# Shaping a minibinder against a bacterial DUF1330 protein

The target is a bacterial DUF1330 domain-containing protein: MPKAYWIARVDVRDPERYKDYVSTAKPAFERFGANFIARGGKADAVEGPGRARNVIIEFETMQHALDCYNSPEYQAAAAIRQTVADGEIVIVEGI

The starting design is a 91-residue minibinder: SIVIIITINNKKNIYKIKVKYFDENGYLKLKKKVEEEGSNLKKEGAKIAEKRAKKILKEVGLDLKDYKATVTVIYIPIKDNEYMIFIIYLD

Predicted complex (target, then binder):
Amino acid sequence: MPKAYWIARVDVRDPERYKDYVSTAKPAFERFGANFIARGGKADAVEGPGRARNVIIEFETMQHALDCYNSPEYQAAAAIRQTVADGEIVIVEGI
Amino acid sequence: SIVIIITINNKKNIYKIKVKYFDENGYLKLKKKVEEEGSNLKKEGAKIAEKRAKKILKEVGLDLKDYKATVTVIYIPIKDNEYMIFIIYLD
């Protein structure tokens, strides 16, 4: 089965409370085998406005990524993130 | 599954409700968002949120009575904001 990629683009408004999101989300990411391959590193938005923080997470399958996002643990973390950050998440199937 | 996220800002007297519906395979199929002003949200926020969530679910053809619910409550004090967040996970 193809791997899947969780791609997030985020502008963080409150870095201290964003840490609460990170710690709350960690059990969900660990449970579903999240492999962070890009995590807030240097980025060049070569077309369009972009966002400051860019994250790419590899999962073994599309279902693992979907289960992670849909989990009660991650949804609680997402609620925190949404008070302190703006952005987009897309989950895509690899080749 | 259905996830309802209710965010109450006690300092600004605003609440937000997000409803997400995931199909049996976990794909997000429905997203609805409402932001409204309220009064006395620190005291009445939970009651207001429950009423509004039921109304939103009814609008999309769902009823809370048909599901097992898990509720998580999170309190976040941020400068110039005070958030009470209810995450209702319906399975």

The binder lays the face of a β-sheet against a largely helical site. Its valine and isoleucine side chains cover target Arg17, Gln75, Ala76, Ala79 and Ile80, while polar groups hydrogen-bond to residues such as target Tyr69, Asn70 and Gln82. All structures and binding outcomes here are computed, not measured.

## Round 1: Tyr27→Met

Binder Tyr27 sits in a loop and rests against target Met62 and Leu66. Think of Tyr27→Met as a large downgrade to predicted binding. The variant has no reliable modelled placement, so its contacts cannot be read. A flexible methionine may be a poor replacement for the broad ring on this hydrophobic patch.

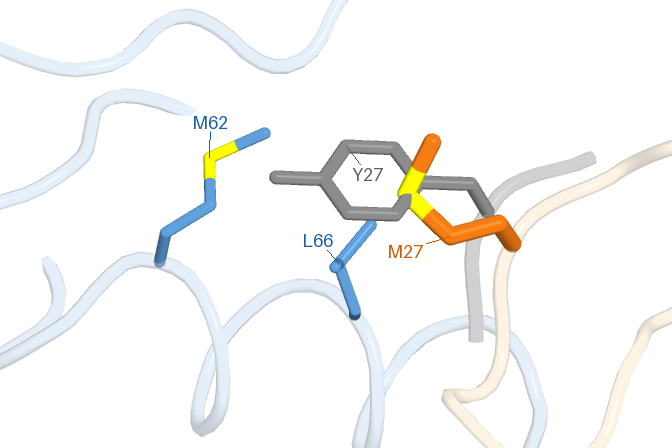
Binder Tyr27→Met, with the old side chain in gray, the new one in orange, and target Met62 and Leu66 in blue. In every panel, a dashed line is a polar contact in that particular model; some don't hold up in repeat predictions, and the text doesn't count them.

## Round 2: Gly26→Tyr and Tyr83→Thr

Binder loop residue Gly26 grazes target Leu66 and Asn70, while binder Tyr83, on strand 5, lies against target Thr83. With both substitutions, the complex is predicted to form far less readily. No convincing arrangement emerges. Crowding in the loop or loss of the ring on strand 5 could be responsible, and the starting design stands.

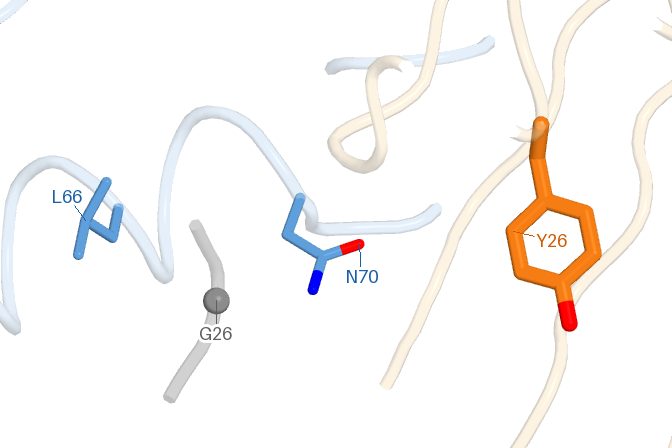
Binder Gly26→Tyr with target Leu66 and Asn70.

## Round 3: Ile78→Ser

On strand 4, binder Ile78 leans on target Arg17. Ile78→Ser makes for a better predicted binder and is carried forward. Serine gives up that packing and only brushes target Asp14, so the contacts do not explain the gain. A small polar group may simply suit these charged surroundings.

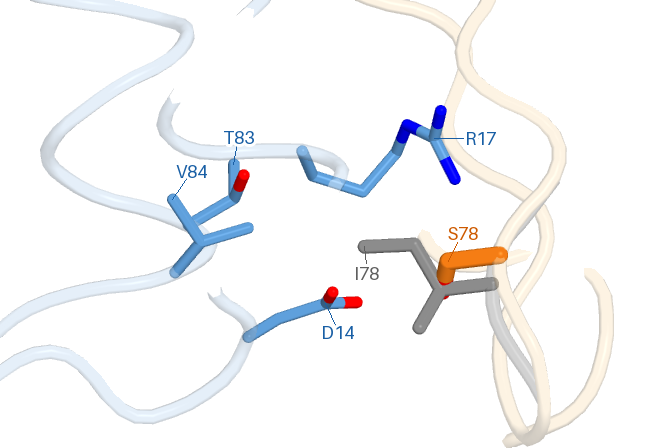
Binder Ile78→Ser with target Asp14, Arg17, Thr83 and Val84.

## Round 4: Thr7→Phe, Lys20→Leu, Phe22→Asn and Tyr89→Leu

Binder Thr7, on strand 1, skims target Thr83. On strand 2, Lys20 hydrogen-bonds to target Tyr69 and Gln75, and Phe22 covers target Tyr69 and Asn70. Binder loop residue Tyr89 hydrogen-bonds to target Asn70 and packs against it and Pro72.

For this combination, predicted binding is far lower than for the best design so far. The binder's placement becomes uncertain. Leucine cannot supply the side-chain hydrogen bonds of lysine or tyrosine, but any of the four substitutions could contribute.

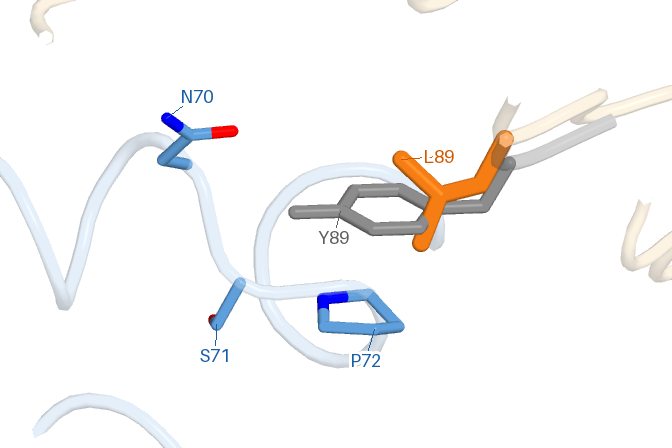
Binder Tyr89→Leu with target Asn70, Ser71 and Pro72.

## Round 5: Ser1→Tyr

Ser1, at the binder's amino terminus, hydrogen-bonds to target Asn70. The predicted verdict on Ser1→Tyr is greatly worsened binding. No dependable pose is found, perhaps because a bulky ring cannot place its hydroxyl where serine does.

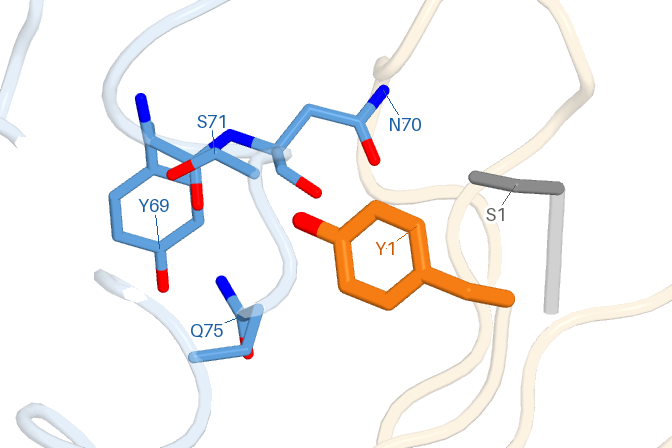
Binder Ser1→Tyr with target Tyr69, Asn70, Ser71 and Gln75.

## Round 6: Lys65→Ser and Ile74→Phe

Binder Lys65 lies in a loop without lasting target contact, while Ile74, on strand 4, meets target Ala76 and Ile80. The variant's predicted affinity is higher than that of the best design so far, and both substitutions are kept.

Phe74 lies against target Asp20 and Ile80, and the whole binder shifts. Binder Val3 moves from target Gln75 to Pro72, binder Ile5 moves from target Ala79 to Gln75 and Ala76, and binder Ser1 loses its bond to target Asn70. Since Ser65 stays off the target, the ring's longer reach is the likelier cause, though it is not tested alone.

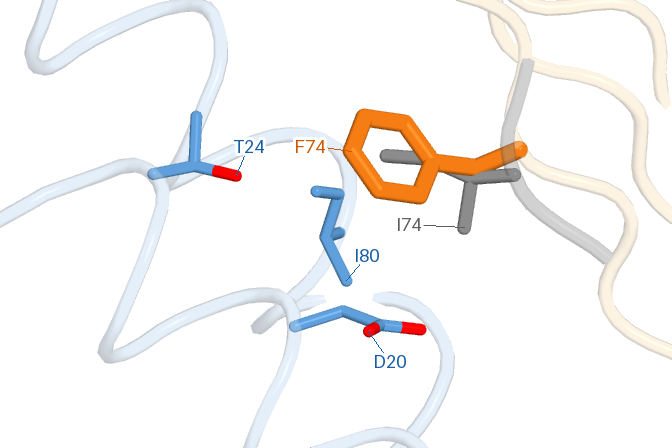
Binder Ile74→Phe with target Asp20, Thr24 and Ile80.

## Round 7: Phe22→Thr and Tyr83→Leu

Binder Phe22 now rests on target Pro72 and Gln75, and binder Tyr83 still meets target Thr83. Think of this pair as a major downgrade to expected binding. The modelled complex is too uncertain to interpret. Both substitutions remove a flat aromatic surface, which may cost packing at either position.

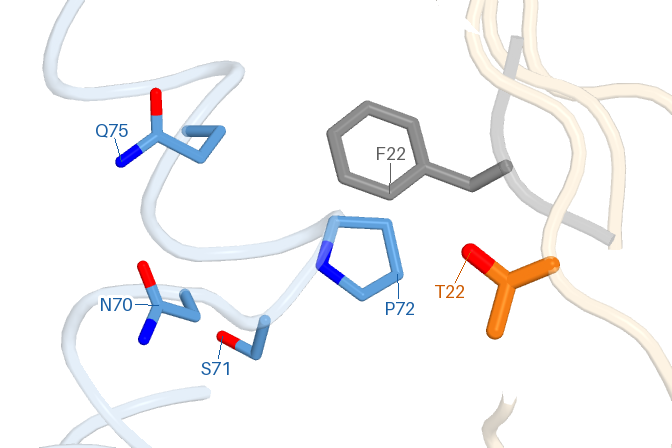
Binder Phe22→Thr with target Asn70, Ser71, Pro72 and Gln75.

## Round 8: Asn9→Gln

Binder Asn9, on strand 1, has no persistent partner on the target. After Asn9→Gln, the complex is predicted to form about as readily. Glutamine finds no partner either, so lengthening the amide side chain probably matters little. The best design so far retains Asn9.

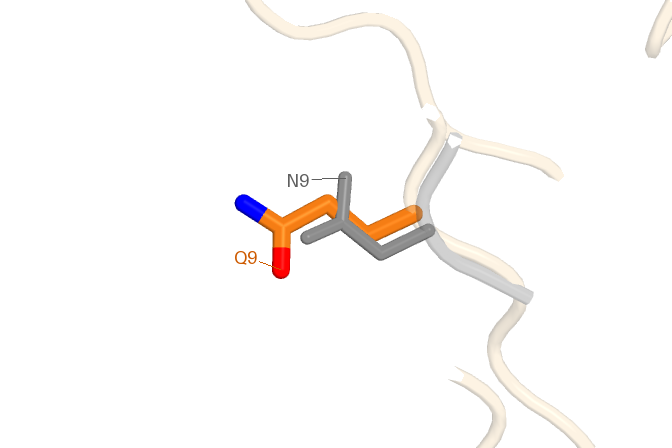
Binder Asn9→Gln, with no target residue near enough to be drawn.

## Round 9: Thr7→Val, Leu30→Ala, Glu37→Lys and Pro77→Lys

Binder Thr7 now lightly touches target Ala79. Binder Leu30 and Glu37, on strand 3, and Pro77, on strand 4, make no sustained target contact. Together the substitutions make for a better predicted binder, and all four are carried forward.

Val7 keeps the same light touch and the other three remain off the target, but binder Ser78 gains a hydrogen bond to target Arg13. Proline fits β-strands poorly, so replacing it may let the neighboring serine settle into place. No single substitution can be credited, however.

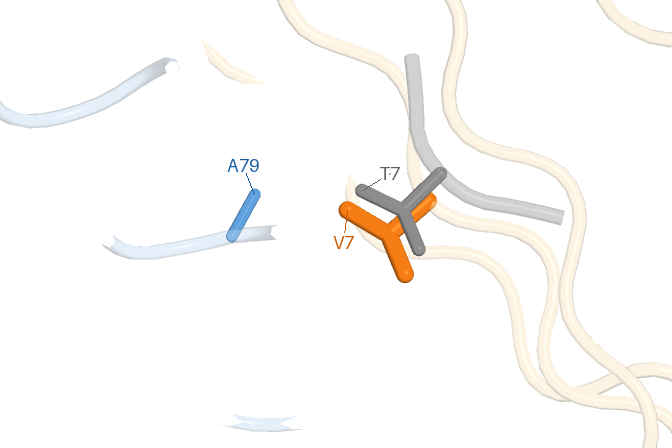
Binder Thr7→Val with target Ala79.

## Round 10: Gly26→Ile

In its loop, binder Gly26 now just reaches target Asn70 and Pro72. For Gly26→Ile, computed binding is much lower. The variant lacks a trustworthy pose. Here the glycine substitution stands alone, suggesting that the loop needs either glycine's backbone freedom or the room left by its absent side chain.

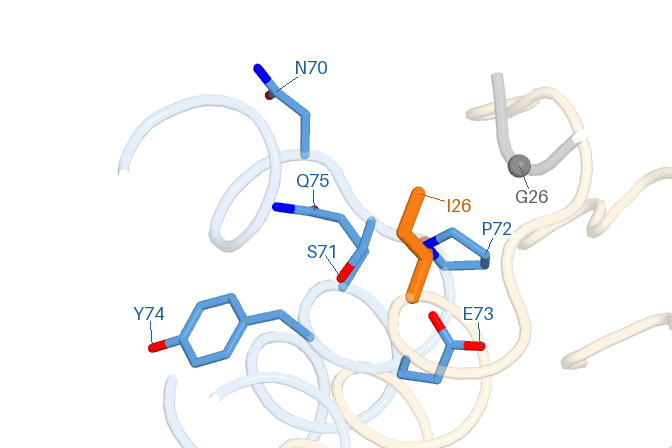
Binder Gly26→Ile with the target stretch from Asn70 to Gln75.

## Round 11: Ile76→Ser and Ile87→Trp

Binder Ile76, on strand 4, spans target Arg17 and Thr83, while Ile87, on strand 5, covers target Ala76. The predicted verdict on the pair is sharply worsened binding. No clear binding mode remains. Serine may leave a gap, tryptophan may overfill the space above the alanine, or both.

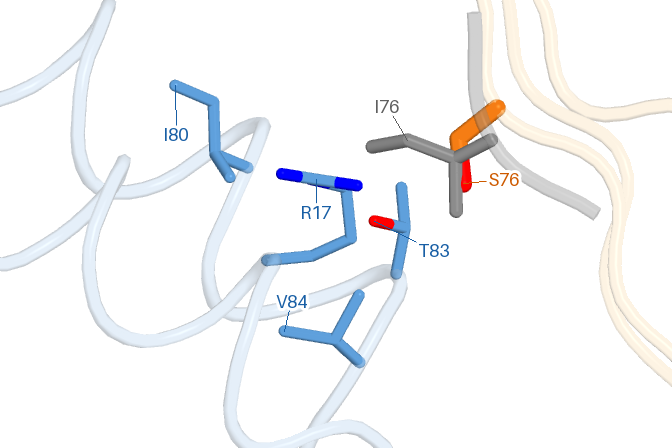
Binder Ile76→Ser with target Arg17, Ile80, Thr83 and Val84.

## Round 12: Asn10→Gln and Phe74→Lys

Binder Asn10, on strand 1, has no regular target contact, whereas Phe74 lies across target Asp20 and Ile80. The variant's predicted affinity is far below that of the best design so far.

Gln10 stays off the target, and Lys74 keeps target Ile80 but loses Asp20. Despite the opposite charges, no salt bridge appears. Lost ring packing is the likelier explanation, although an effect of Gln10 cannot be excluded.

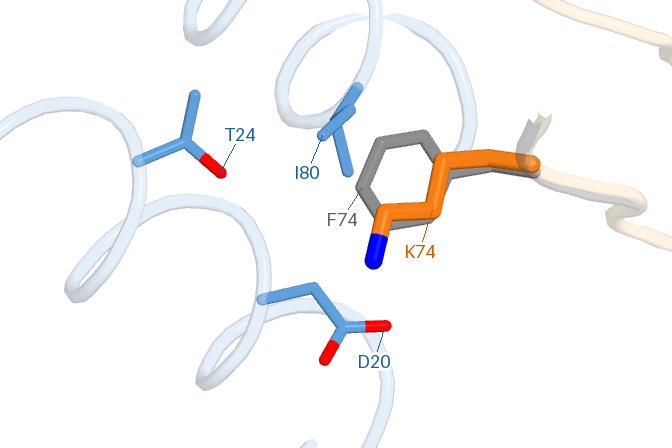
Binder Phe74→Lys with target Asp20, Thr24 and Ile80.

## Round 13: Gly26→Leu and Phe74→Tyr

Binder Gly26 grazes target Asn70 and Pro72, and binder Phe74 contacts target Asp20 and Ile80. Think of these substitutions as a steep downgrade to modelled binding. The binder cannot be placed with confidence. Round 10 makes the loss of glycine a plausible cause, so this says little about adding a hydroxyl to the ring.

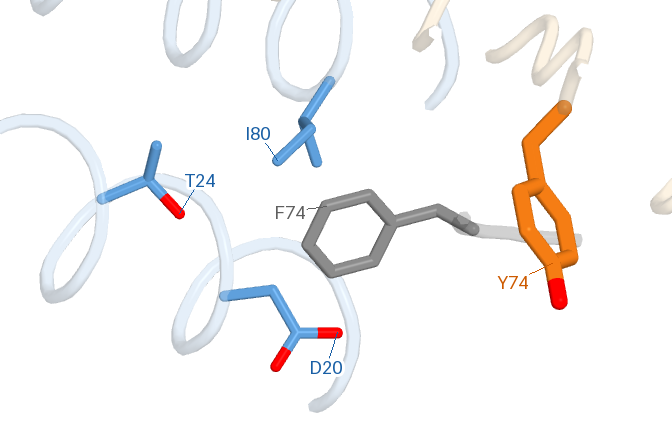
Binder Phe74→Tyr with target Asp20, Thr24 and Ile80.

## Round 14: Val3→Tyr, Phe22→Ala, Tyr83→Leu and Ile87→Tyr

Across the binder's sheet, Val3 meets target Pro72, Phe22 meets target Pro72 and Gln75, Tyr83 meets target Thr83, and Ile87 meets target Ala76. With all four replaced, the complex is expected to form much less readily. Its geometry is unresolved. Removing rings in some places and adding them in others probably spoils the sheet's fit to the helix.

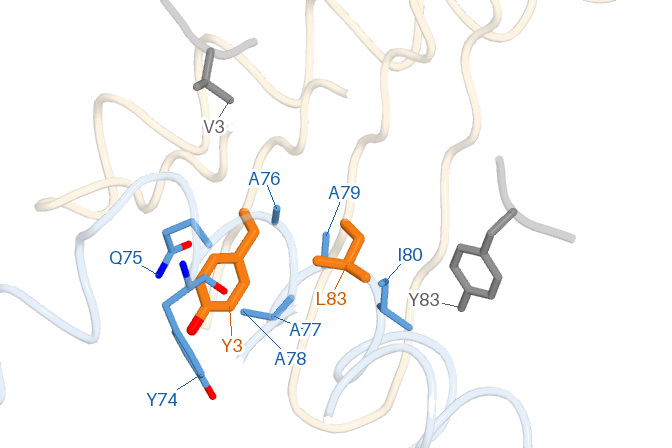
Binder Tyr83→Leu and Val3→Tyr with the target stretch from Tyr74 to Ile80.

## Round 15: Ile76→Leu

Binder Ile76 touches both Arg17 and Thr83 of the target. Ile76→Leu makes for a far worse predicted binder. Leucine holds on to target Arg17 but no longer packs against Thr83. These side chains are isomers, so the position of the branch seems to matter, beyond size or hydrophobicity.

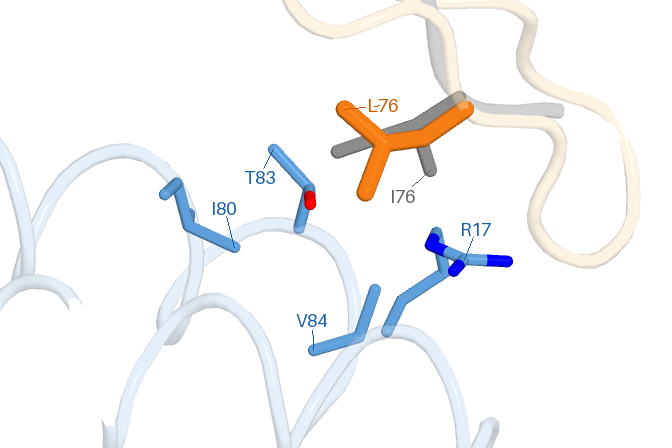
Binder Ile76→Leu with target Arg17, Ile80, Thr83 and Val84.

## Round 16: Ile5→Val

On strand 1, binder Ile5 sits against target Gln75 and Ala76. The predicted verdict on Ile5→Val is worsened binding. Valine, one carbon shorter, keeps only target Ala76, and binder Ile76 also loses its packing against target Thr83. A small gap here may alter how the wider sheet sits.

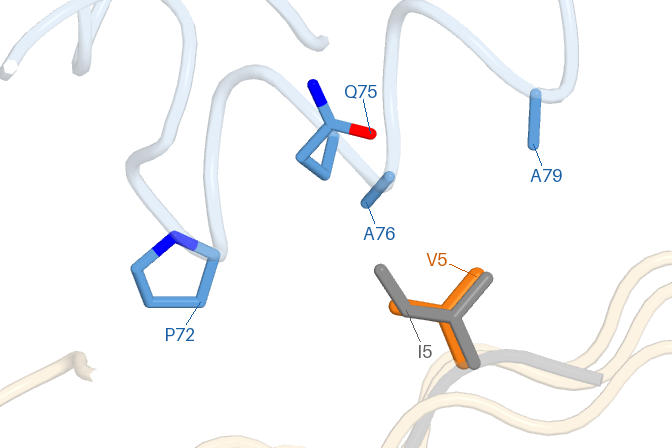
Binder Ile5→Val with target Pro72, Gln75, Ala76 and Ala79.

## Round 17: Phe22→Tyr

The ring of binder Phe22 covers target Pro72 and Gln75. With Phe22→Tyr, predicted affinity is similar to that of the best design so far. Tyrosine makes the same contacts, suggesting that the ring does the work and the hydroxyl adds little. Phe22 is retained.

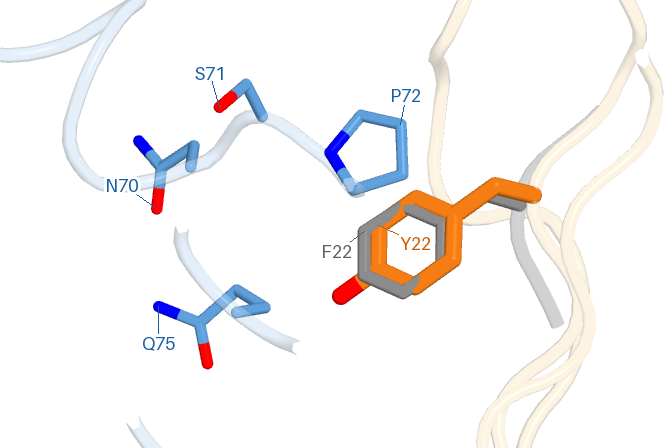
Binder Phe22→Tyr with target Asn70, Ser71, Pro72 and Gln75.

## Round 18: Val7→Leu

Binder Val7 makes glancing contact with target Ala79. For Val7→Leu, predicted binding is lower. Leucine brushes target Thr83 instead, an exchange too faint to explain the result. Valine, like the original threonine, is β-branched and may support strand 1 better.

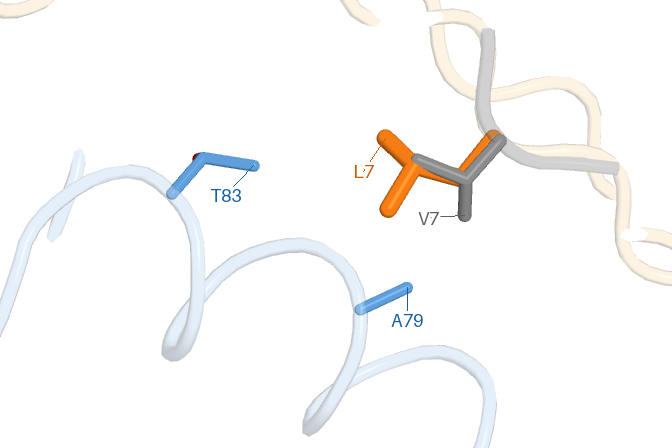
Binder Val7→Leu with target Ala79 and Thr83.

## What this target wants from a binder

The overall best design comes from round 9 and is predicted to bind far better than the start, with a confidently modelled interface. It carries Thr7→Val, Leu30→Ala, Glu37→Lys, Lys65→Ser, Ile74→Phe, Pro77→Lys and Ile78→Ser.

Its sequence is: SIVIIIVINNKKNIYKIKVKYFDENGYLKAKKKVEEKGSNLKKEGAKIAEKRAKKILKEVGLDLSDYKATVTVFYIKSKDNEYMIFIIYLD

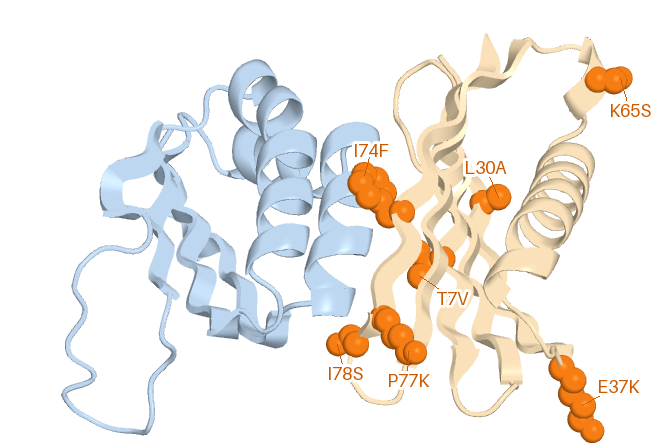
The final complex, with the target in pale blue, the binder in pale orange, and side chains that differ from the start as orange spheres.

The predictions favor a sheet whose β-branched hydrophobic side chains fit closely against the target's helices. Binder Val3 meets target Pro72, Ile5 meets target Gln75 and Ala76, Ile76 meets target Arg17 and Thr83, Ile85 meets target Ala79 and Ile80, and Ile87 meets target Ala76. The case for isoleucine is clearest at positions 5 and 76, while position 85 is never varied.

Around this center, the predictions favor rings on the binder: phenylalanine or tyrosine at 22 over target Pro72 and Gln75, phenylalanine at 74 over target Asp20 and Ile80, and tyrosine at 83 against target Thr83. Most of that evidence comes from combined substitutions. Binder Lys20 and Ser78 supply hydrogen bonds to target Gln75 and Arg13, respectively.

The predictions disfavor bulk in place of binder Gly26, leucine at 7, and combinations that strip rings from the interface. In the earlier pose, they also disfavor tyrosine at 1 and methionine at 27. Even conservative substitutions in the packed center, such as Ile76→Leu and Ile5→Val, weaken predicted binding.